The target is UPF0551 protein C8orf38, mitochondrial, from Lygus hesperus, possibly a single domain of it.

Target sequence: MILLRNFHLVPSRTCRSFSARSSPSPADYCINLVKQYDYENFLCTLLLPGNLRRAAFCIRAFNIEVSLIGDKITEENIGLMRYKWWNEALGGIYNEKSALKHPVVLELNKVIKEHKLLKRQFTRLITARSNSIPKTGFKTMTDMEAYAEESTSPVYYLILQAAGTNVLNVPTYL

Starting nanobody, numbered sequentially along the chain: EVQLVESGGGLVQAGGSLRLSCVASGINIGLNGMAWYRQPPGNERDWVATIFELWTDYADSVKGRFTVSRDNAKNTLYLQMNSLEPEDTATYYCWDSFGNIWGQGTLVTVSS

All structures here are modelled, and every effect on binding comes from a calculation on the interface rather than from an experiment.

## Step 1: T50L + F52R

T50L + F52R is predicted to impair binding severely. In the starting nanobody, both CDR2 residues rest against a target loop, T50 on K101 and F52 on K101 and H102. The variant cannot be placed reliably on the target. Arginine may bring an unwelcome positive charge close to K101, and leucine may crowd the loop, but the two effects cannot be separated.

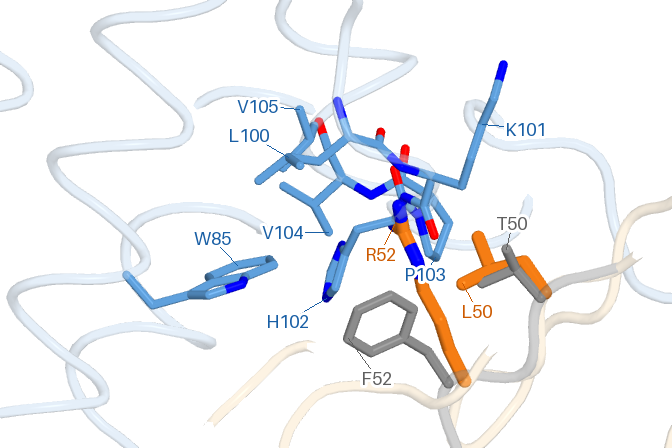
F52R and T50L laid onto the earlier pose near target W85 and L100 to V105, with old side chains gray, new ones orange and target residues blue. Here and below, any dashes link polar atoms that lie close in one sampled model; the text goes by what most predictions agree on, which may be fewer bonds.

## Step 2: D57E + F98L

With D57E + F98L, computed binding drops sharply, and no dependable binding mode emerges. D57 in CDR2 only grazes target L106, whereas F98 in CDR3 lies against target R82 and W85. A phenyl ring suits guanidinium and indole neighbours, so its removal is a plausible cause, although the longer acid could also contribute.

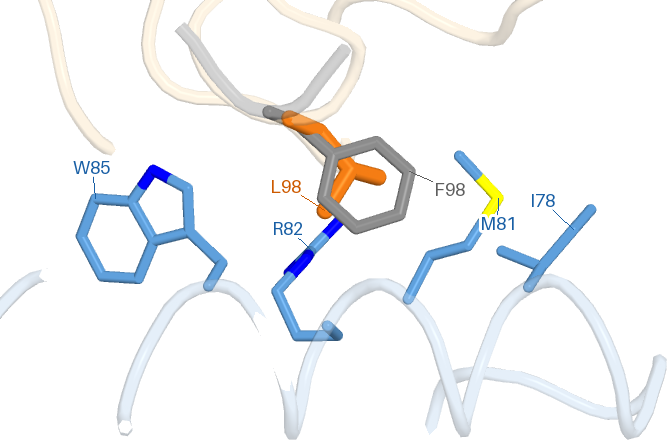
F98L superimposed on the earlier pose, beside target I78, M81, R82 and W85.

## Step 3: T50I + F98L

T50I + F98L underperforms the starting design by a wide margin in silico. Isoleucine keeps threonine's branching but replaces its hydroxyl with extra hydrocarbon beside target K101, while leucine again removes the ring next to R82 and W85. The complex is too uncertain to interpret, and F98L has not been separated from its partner swaps.

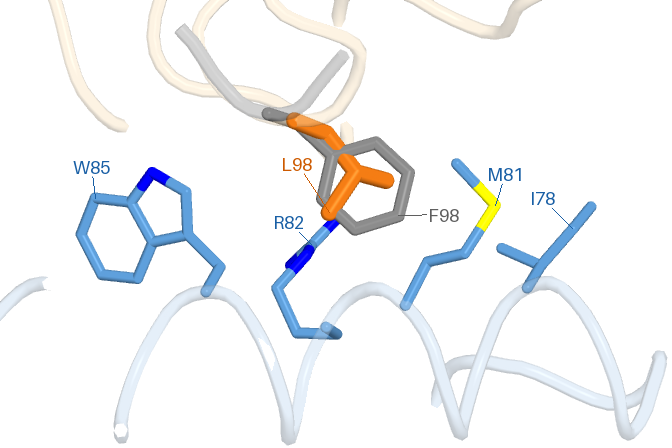
F98L overlaid on the earlier pose, with target I78, M81, R82 and W85.

## Step 4: T50L + D57E

The modelled interaction gets much weaker with T50L + D57E, again without a trustworthy pose. Both F52 and F98 are retained, so this loss does not require removing an aromatic ring. The binder may have little room for a larger residue against target K101, or for a longer one near L106.

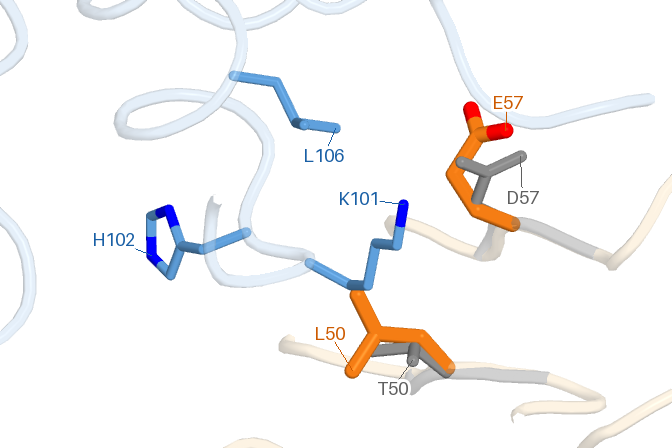
T50L and D57E placed on the earlier pose, near target K101, H102 and L106.

## Step 5: F52L + D57E

Computed binding goes far down with F52L + D57E, and the nanobody's placement is unresolved. Leucine stays hydrophobic but lacks the flat face that F52 presents to target K101 and H102. However, every variant carrying D57E so far has fared badly, so the ring cannot be singled out.

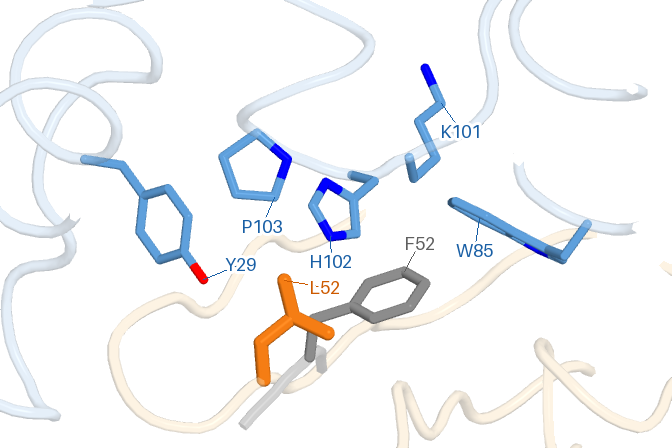
F52L among target Y29, W85, K101, H102 and P103.

## Step 6: T56S

T56S leaves predicted binding essentially unchanged. Like threonine, serine at this CDR2 position hydrogen-bonds to target S23 through both backbone and side chain, which suggests that the methyl group adds little. The starting design remains the current lead.

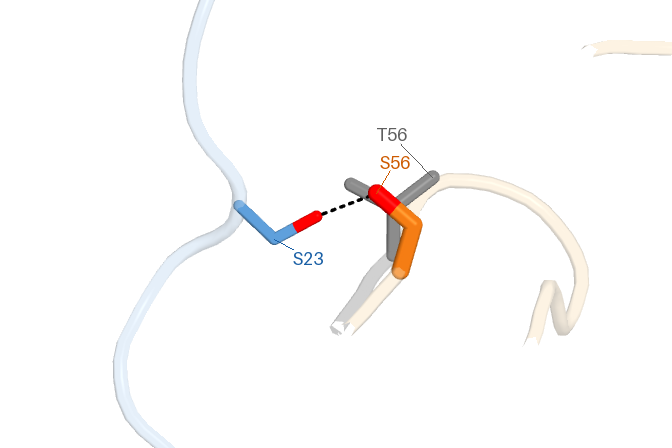
T56S next to target S23.

## Step 7: W55S + F98Y

W55S + F98Y is predicted to impair binding heavily, leaving no credible pose. In CDR2, W55 spans target S23, P24, Y29, K101, H102, P103 and L106, and hydrogen-bonds to the P24 backbone. Serine cannot cover that surface, which probably matters, though the hydroxyl added at binder position 98, near R82 and W85, may also interfere.

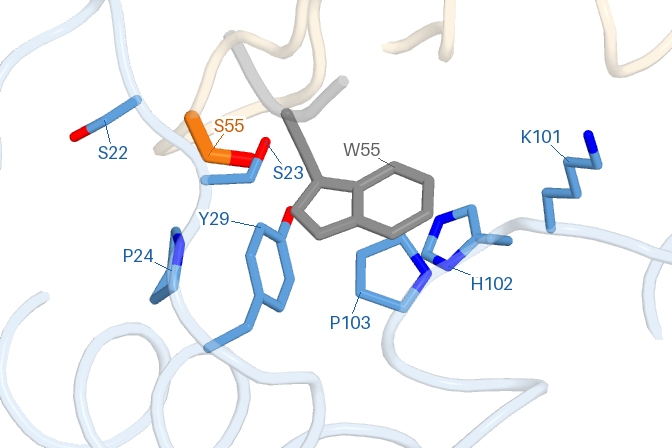
W55S with target S22 to P24, Y29 and K101 to P103.

## Step 8: L31I + W55Y

L31I + W55Y outperforms the starting design in silico and becomes the current lead. In CDR1, I31 keeps the backbone hydrogen bond that L31 makes to target R82. Y55 gives up tryptophan's bond to P24 and much of its reach, settling against target P26, Y29 and P103.

Aromatic rings pack well on prolines, and the smaller ring may fit here more comfortably. The contacts alone do not explain the gain, however, and neither swap is tested alone.

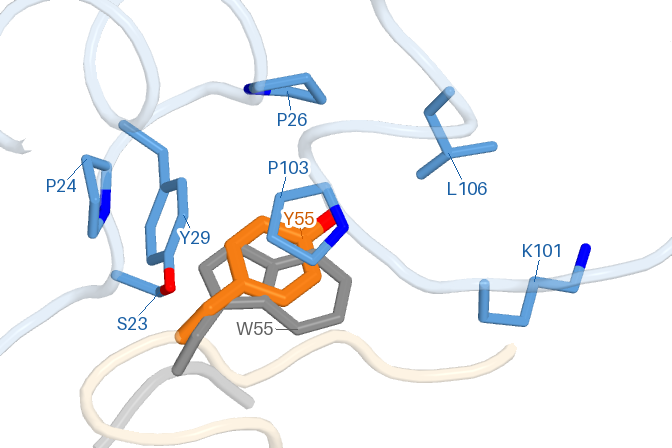
W55Y surrounded by target S23, P24, P26, Y29, K101, P103 and L106.

## Step 9: L54D

Computed binding goes up with L54D, which joins the current lead. L54 in CDR2 merely brushes target S23 and P24, whereas D54 sits against P24, and the neighbouring binder residue E53 gains contact with target Y29. Aspartate forms no salt bridge, so the benefit may come from a shorter side chain letting the loop seat more closely.

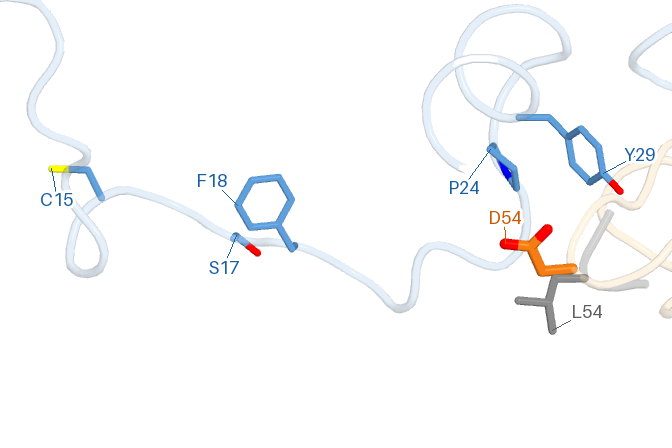
L54D with target C15, S17, F18, P24 and Y29.

## Step 10: G33L + G99A

The modelled interaction gets stronger with G33L + G99A, and both swaps are carried forward. Neither glycine has a persistent contact with the target. L33 in CDR1 now nestles against target W85 and H102, while A99 in CDR3 only skims M81.

Other binder residues adjust. F52 leaves K101 and gains Y29 and E65, S97 adds a side-chain hydrogen bond to W85, and I31 loses its backbone bond to R82. Leucine filling space beside the target's rings is the likeliest explanation, but alanine could also help by stiffening CDR3.

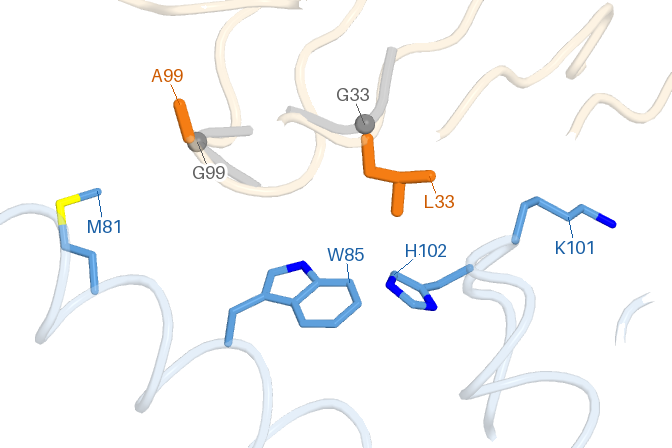
G33L and G99A near target M81, W85, K101 and H102.

## Step 11: E53M + T56Y

E53M + T56Y makes no appreciable difference to computed binding, so the current lead stands. In CDR2, E53 forms a salt bridge with target K72 and leans on Y29, but methionine hardly reaches either. Y56 keeps the backbone bond to S23, lies along S22 and S23, and adds hydrogen bonds to the target backbone at R21, S22 and S23. Gains and losses may cancel, or both may be minor.

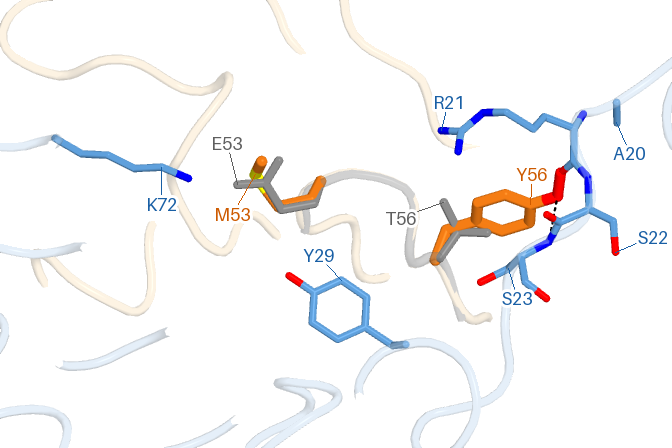
T56Y and E53M with target A20 to S23, Y29 and K72.

## Step 12: Y55M + T56S

Y55M + T56S falls far short of the current lead in silico. M55 touches target S23, P24, Y29 and P103 but loses P26, while S56 keeps the backbone bond to S23. Nearby, binder F52 loses contact with E65, E53 with Y29, and D54 with P24.

Because T56S alone is neutral in the starting design, methionine is the more probable cause. Its flexible chain may fail to brace CDR2 as a rigid ring does.

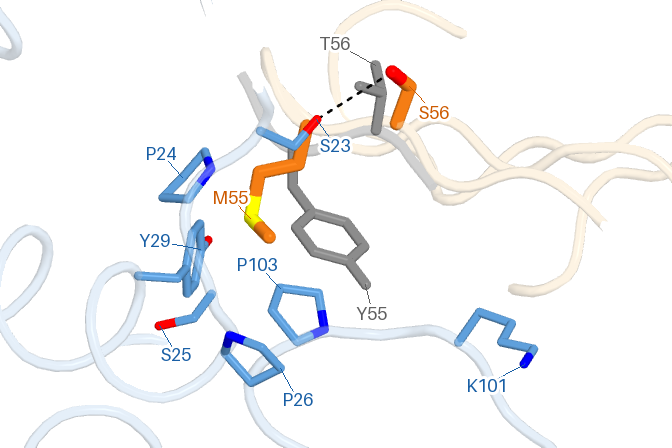
Y55M and T56S beside target S23 to P26, Y29, K101 and P103.

## Step 13: Y55T + S97N

Predicted binding declines steeply with Y55T + S97N, and no reliable complex is obtained. Threonine is probably too small to replace the ring against target P26 and P103. In CDR3, asparagine may also disturb the backbone and side-chain hydrogen bonds from S97 to target W85. Either swap could account for the loss.

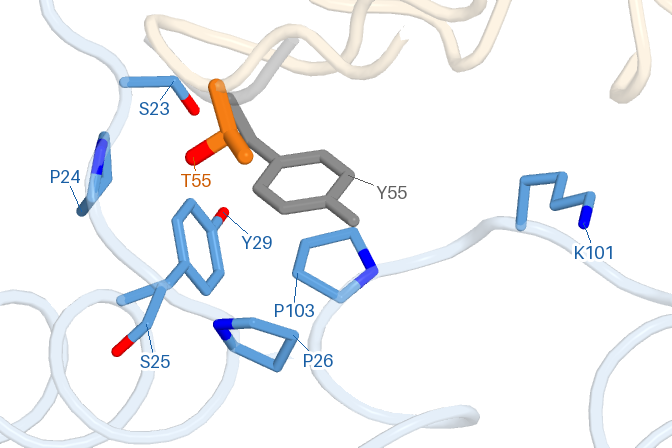
Y55T laid onto the earlier pose, near target S23 to P26, Y29, K101 and P103.

## Step 14: L33I

L33I is predicted to impair binding. Isoleucine still meets target W85 and H102, but binder F98 loses its contact with H102. Since the two isomers are similar in size and hydrophobicity, shape probably matters: branching next to the backbone may disturb the packing around the histidine.

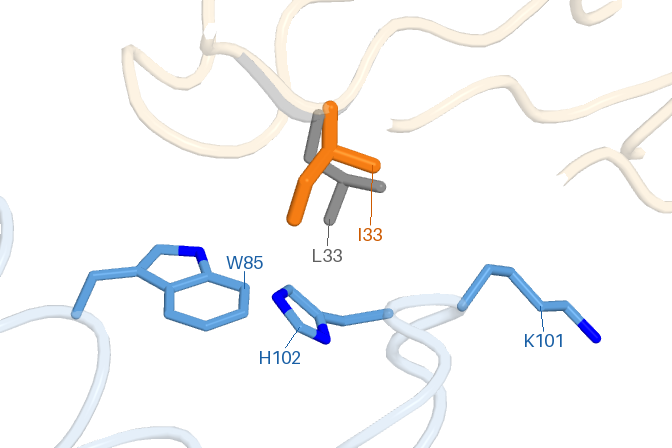
L33I beside target W85, K101 and H102.

## Step 15: L33V

L33V underperforms the current lead in silico. The shorter valine keeps target H102 but no longer reaches W85. Binder S97 loses its side-chain bond to W85, and F98 loses H102. I31 gains contact with target I73 and recovers its backbone bond to R82, without making up the difference. Together with L33I, this suggests that the site prefers leucine's reach and more distant branch point.

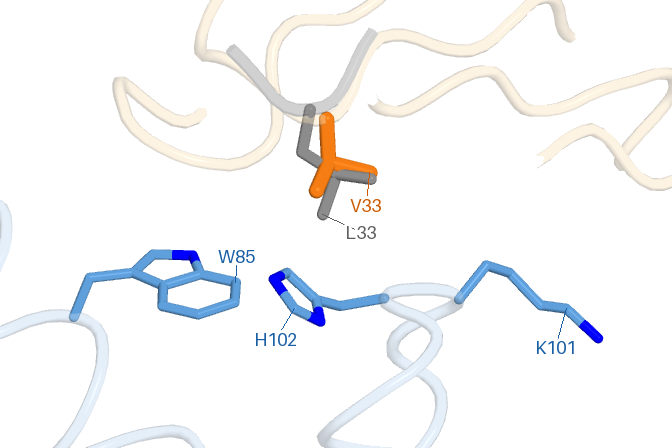
L33V next to target W85, K101 and H102.

## Step 16: N32Q + E53Q

Computed binding holds about level with N32Q + E53Q, and the swaps are not kept. In CDR1, Q32 preserves the hydrogen bond from N32 to target R82, so either amide length seems workable. Q53 loses the K72 salt bridge and makes only glancing contact with K72 and Y29. As with E53M, removing the charge carries no evident net cost, suggesting that this bridge contributes little.

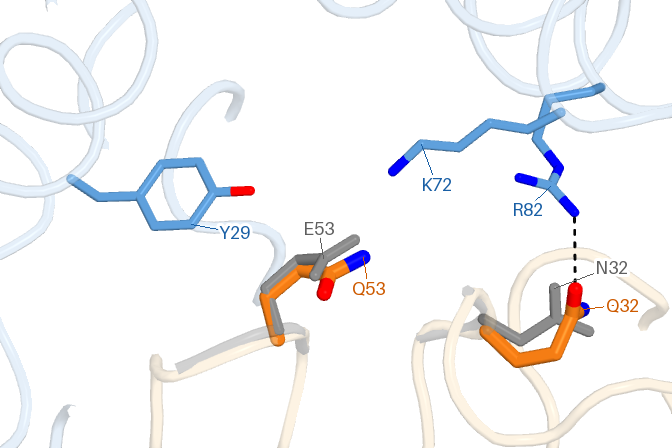
E53Q and N32Q with target Y29, K72 and R82.

## Step 17: Y55F

Y55F performs on a par with the current lead in silico and is not adopted. Phenylalanine retains tyrosine's contacts with target P26 and P103 and also meets Y29 and L106. The hydroxyl therefore appears dispensable, consistent with the ring doing the work at this position.

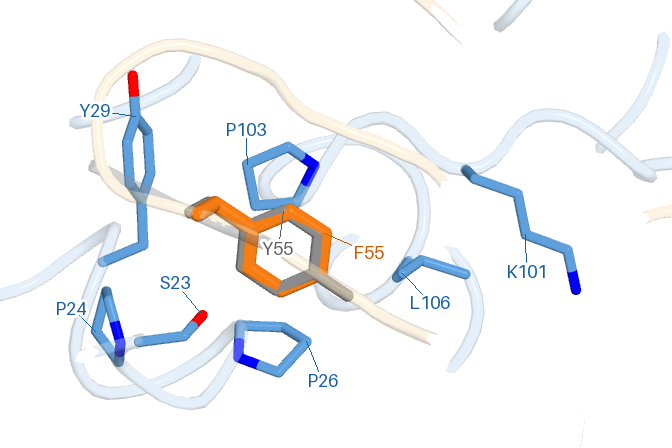
Y55F among target S23, P24, P26, Y29, K101, P103 and L106.

## Step 18: D54T

The modelled interaction is about as strong with D54T, leaving the current lead in place. Threonine trades aspartate's contact with target P24 for light touches on S23, P24 and Y29. Neither the negative charge nor close packing on P24 seems essential, so the earlier gain may reflect replacing leucine with something smaller and more polar.

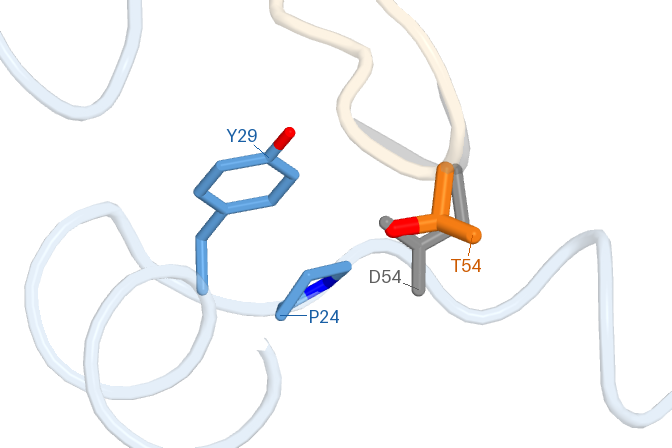
D54T near target P24 and Y29.

## Final design

The best design overall is the one reached at step 10, carrying L31I + G33L + L54D + W55Y + G99A. It far outperforms the starting nanobody in silico, and its interface is modelled with confidence.

Final sequence: EVQLVESGGGLVQAGGSLRLSCVASGINIGINLMAWYRQPPGNERDWVATIFEDYTDYADSVKGRFTVSRDNAKNTLYLQMNSLEPEDTATYYCWDSFANIWGQGTLVTVSS

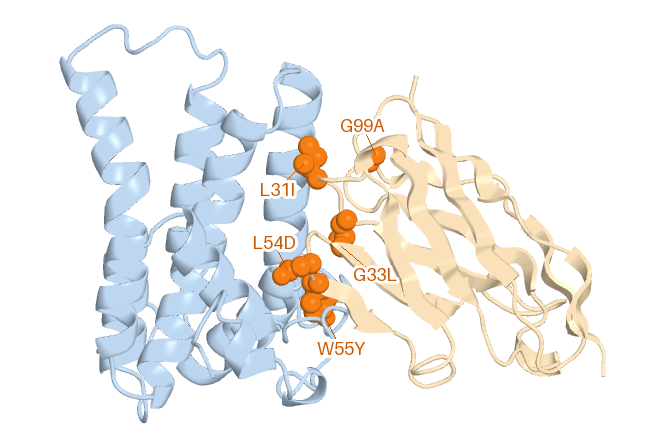
The whole final complex, with the target pale blue, the binder pale orange and side chains that differ from the start as orange spheres.

## What the target wants from a binder

The predictions favor hydrophobic and aromatic packing on adjoining target patches. Against P26 and P103, binder position 55 does best with tyrosine or phenylalanine. Against W85 and H102, position 33 prefers leucine to isoleucine or valine.

The rings of binder F52, on Y29, E65, H102 and P103, and F98, on R82, W85 and H102, are worth keeping. So are T50, which joins framework W47 against target K101, and S97, which hydrogen-bonds to W85. The evidence for positions 50, 52, 97 and 98 comes only from paired swaps.

The other contacts look more permissive. Position 54 favors a small polar residue near target P24, and position 32 accepts either amide for bonding to R82. Position 56 keeps its backbone bond to S23 with varied side chains, and position 53 does not appear to need its charge opposite K72.

The predictions argue against non-aromatic residues at position 55, branching next to the backbone at 33 and, less conclusively, larger aliphatic residues at 50 or glutamate at 57. Additional contacts alone do not ensure stronger computed binding, which seems to depend more on how well side chains fit the target's prolines and aromatic rings.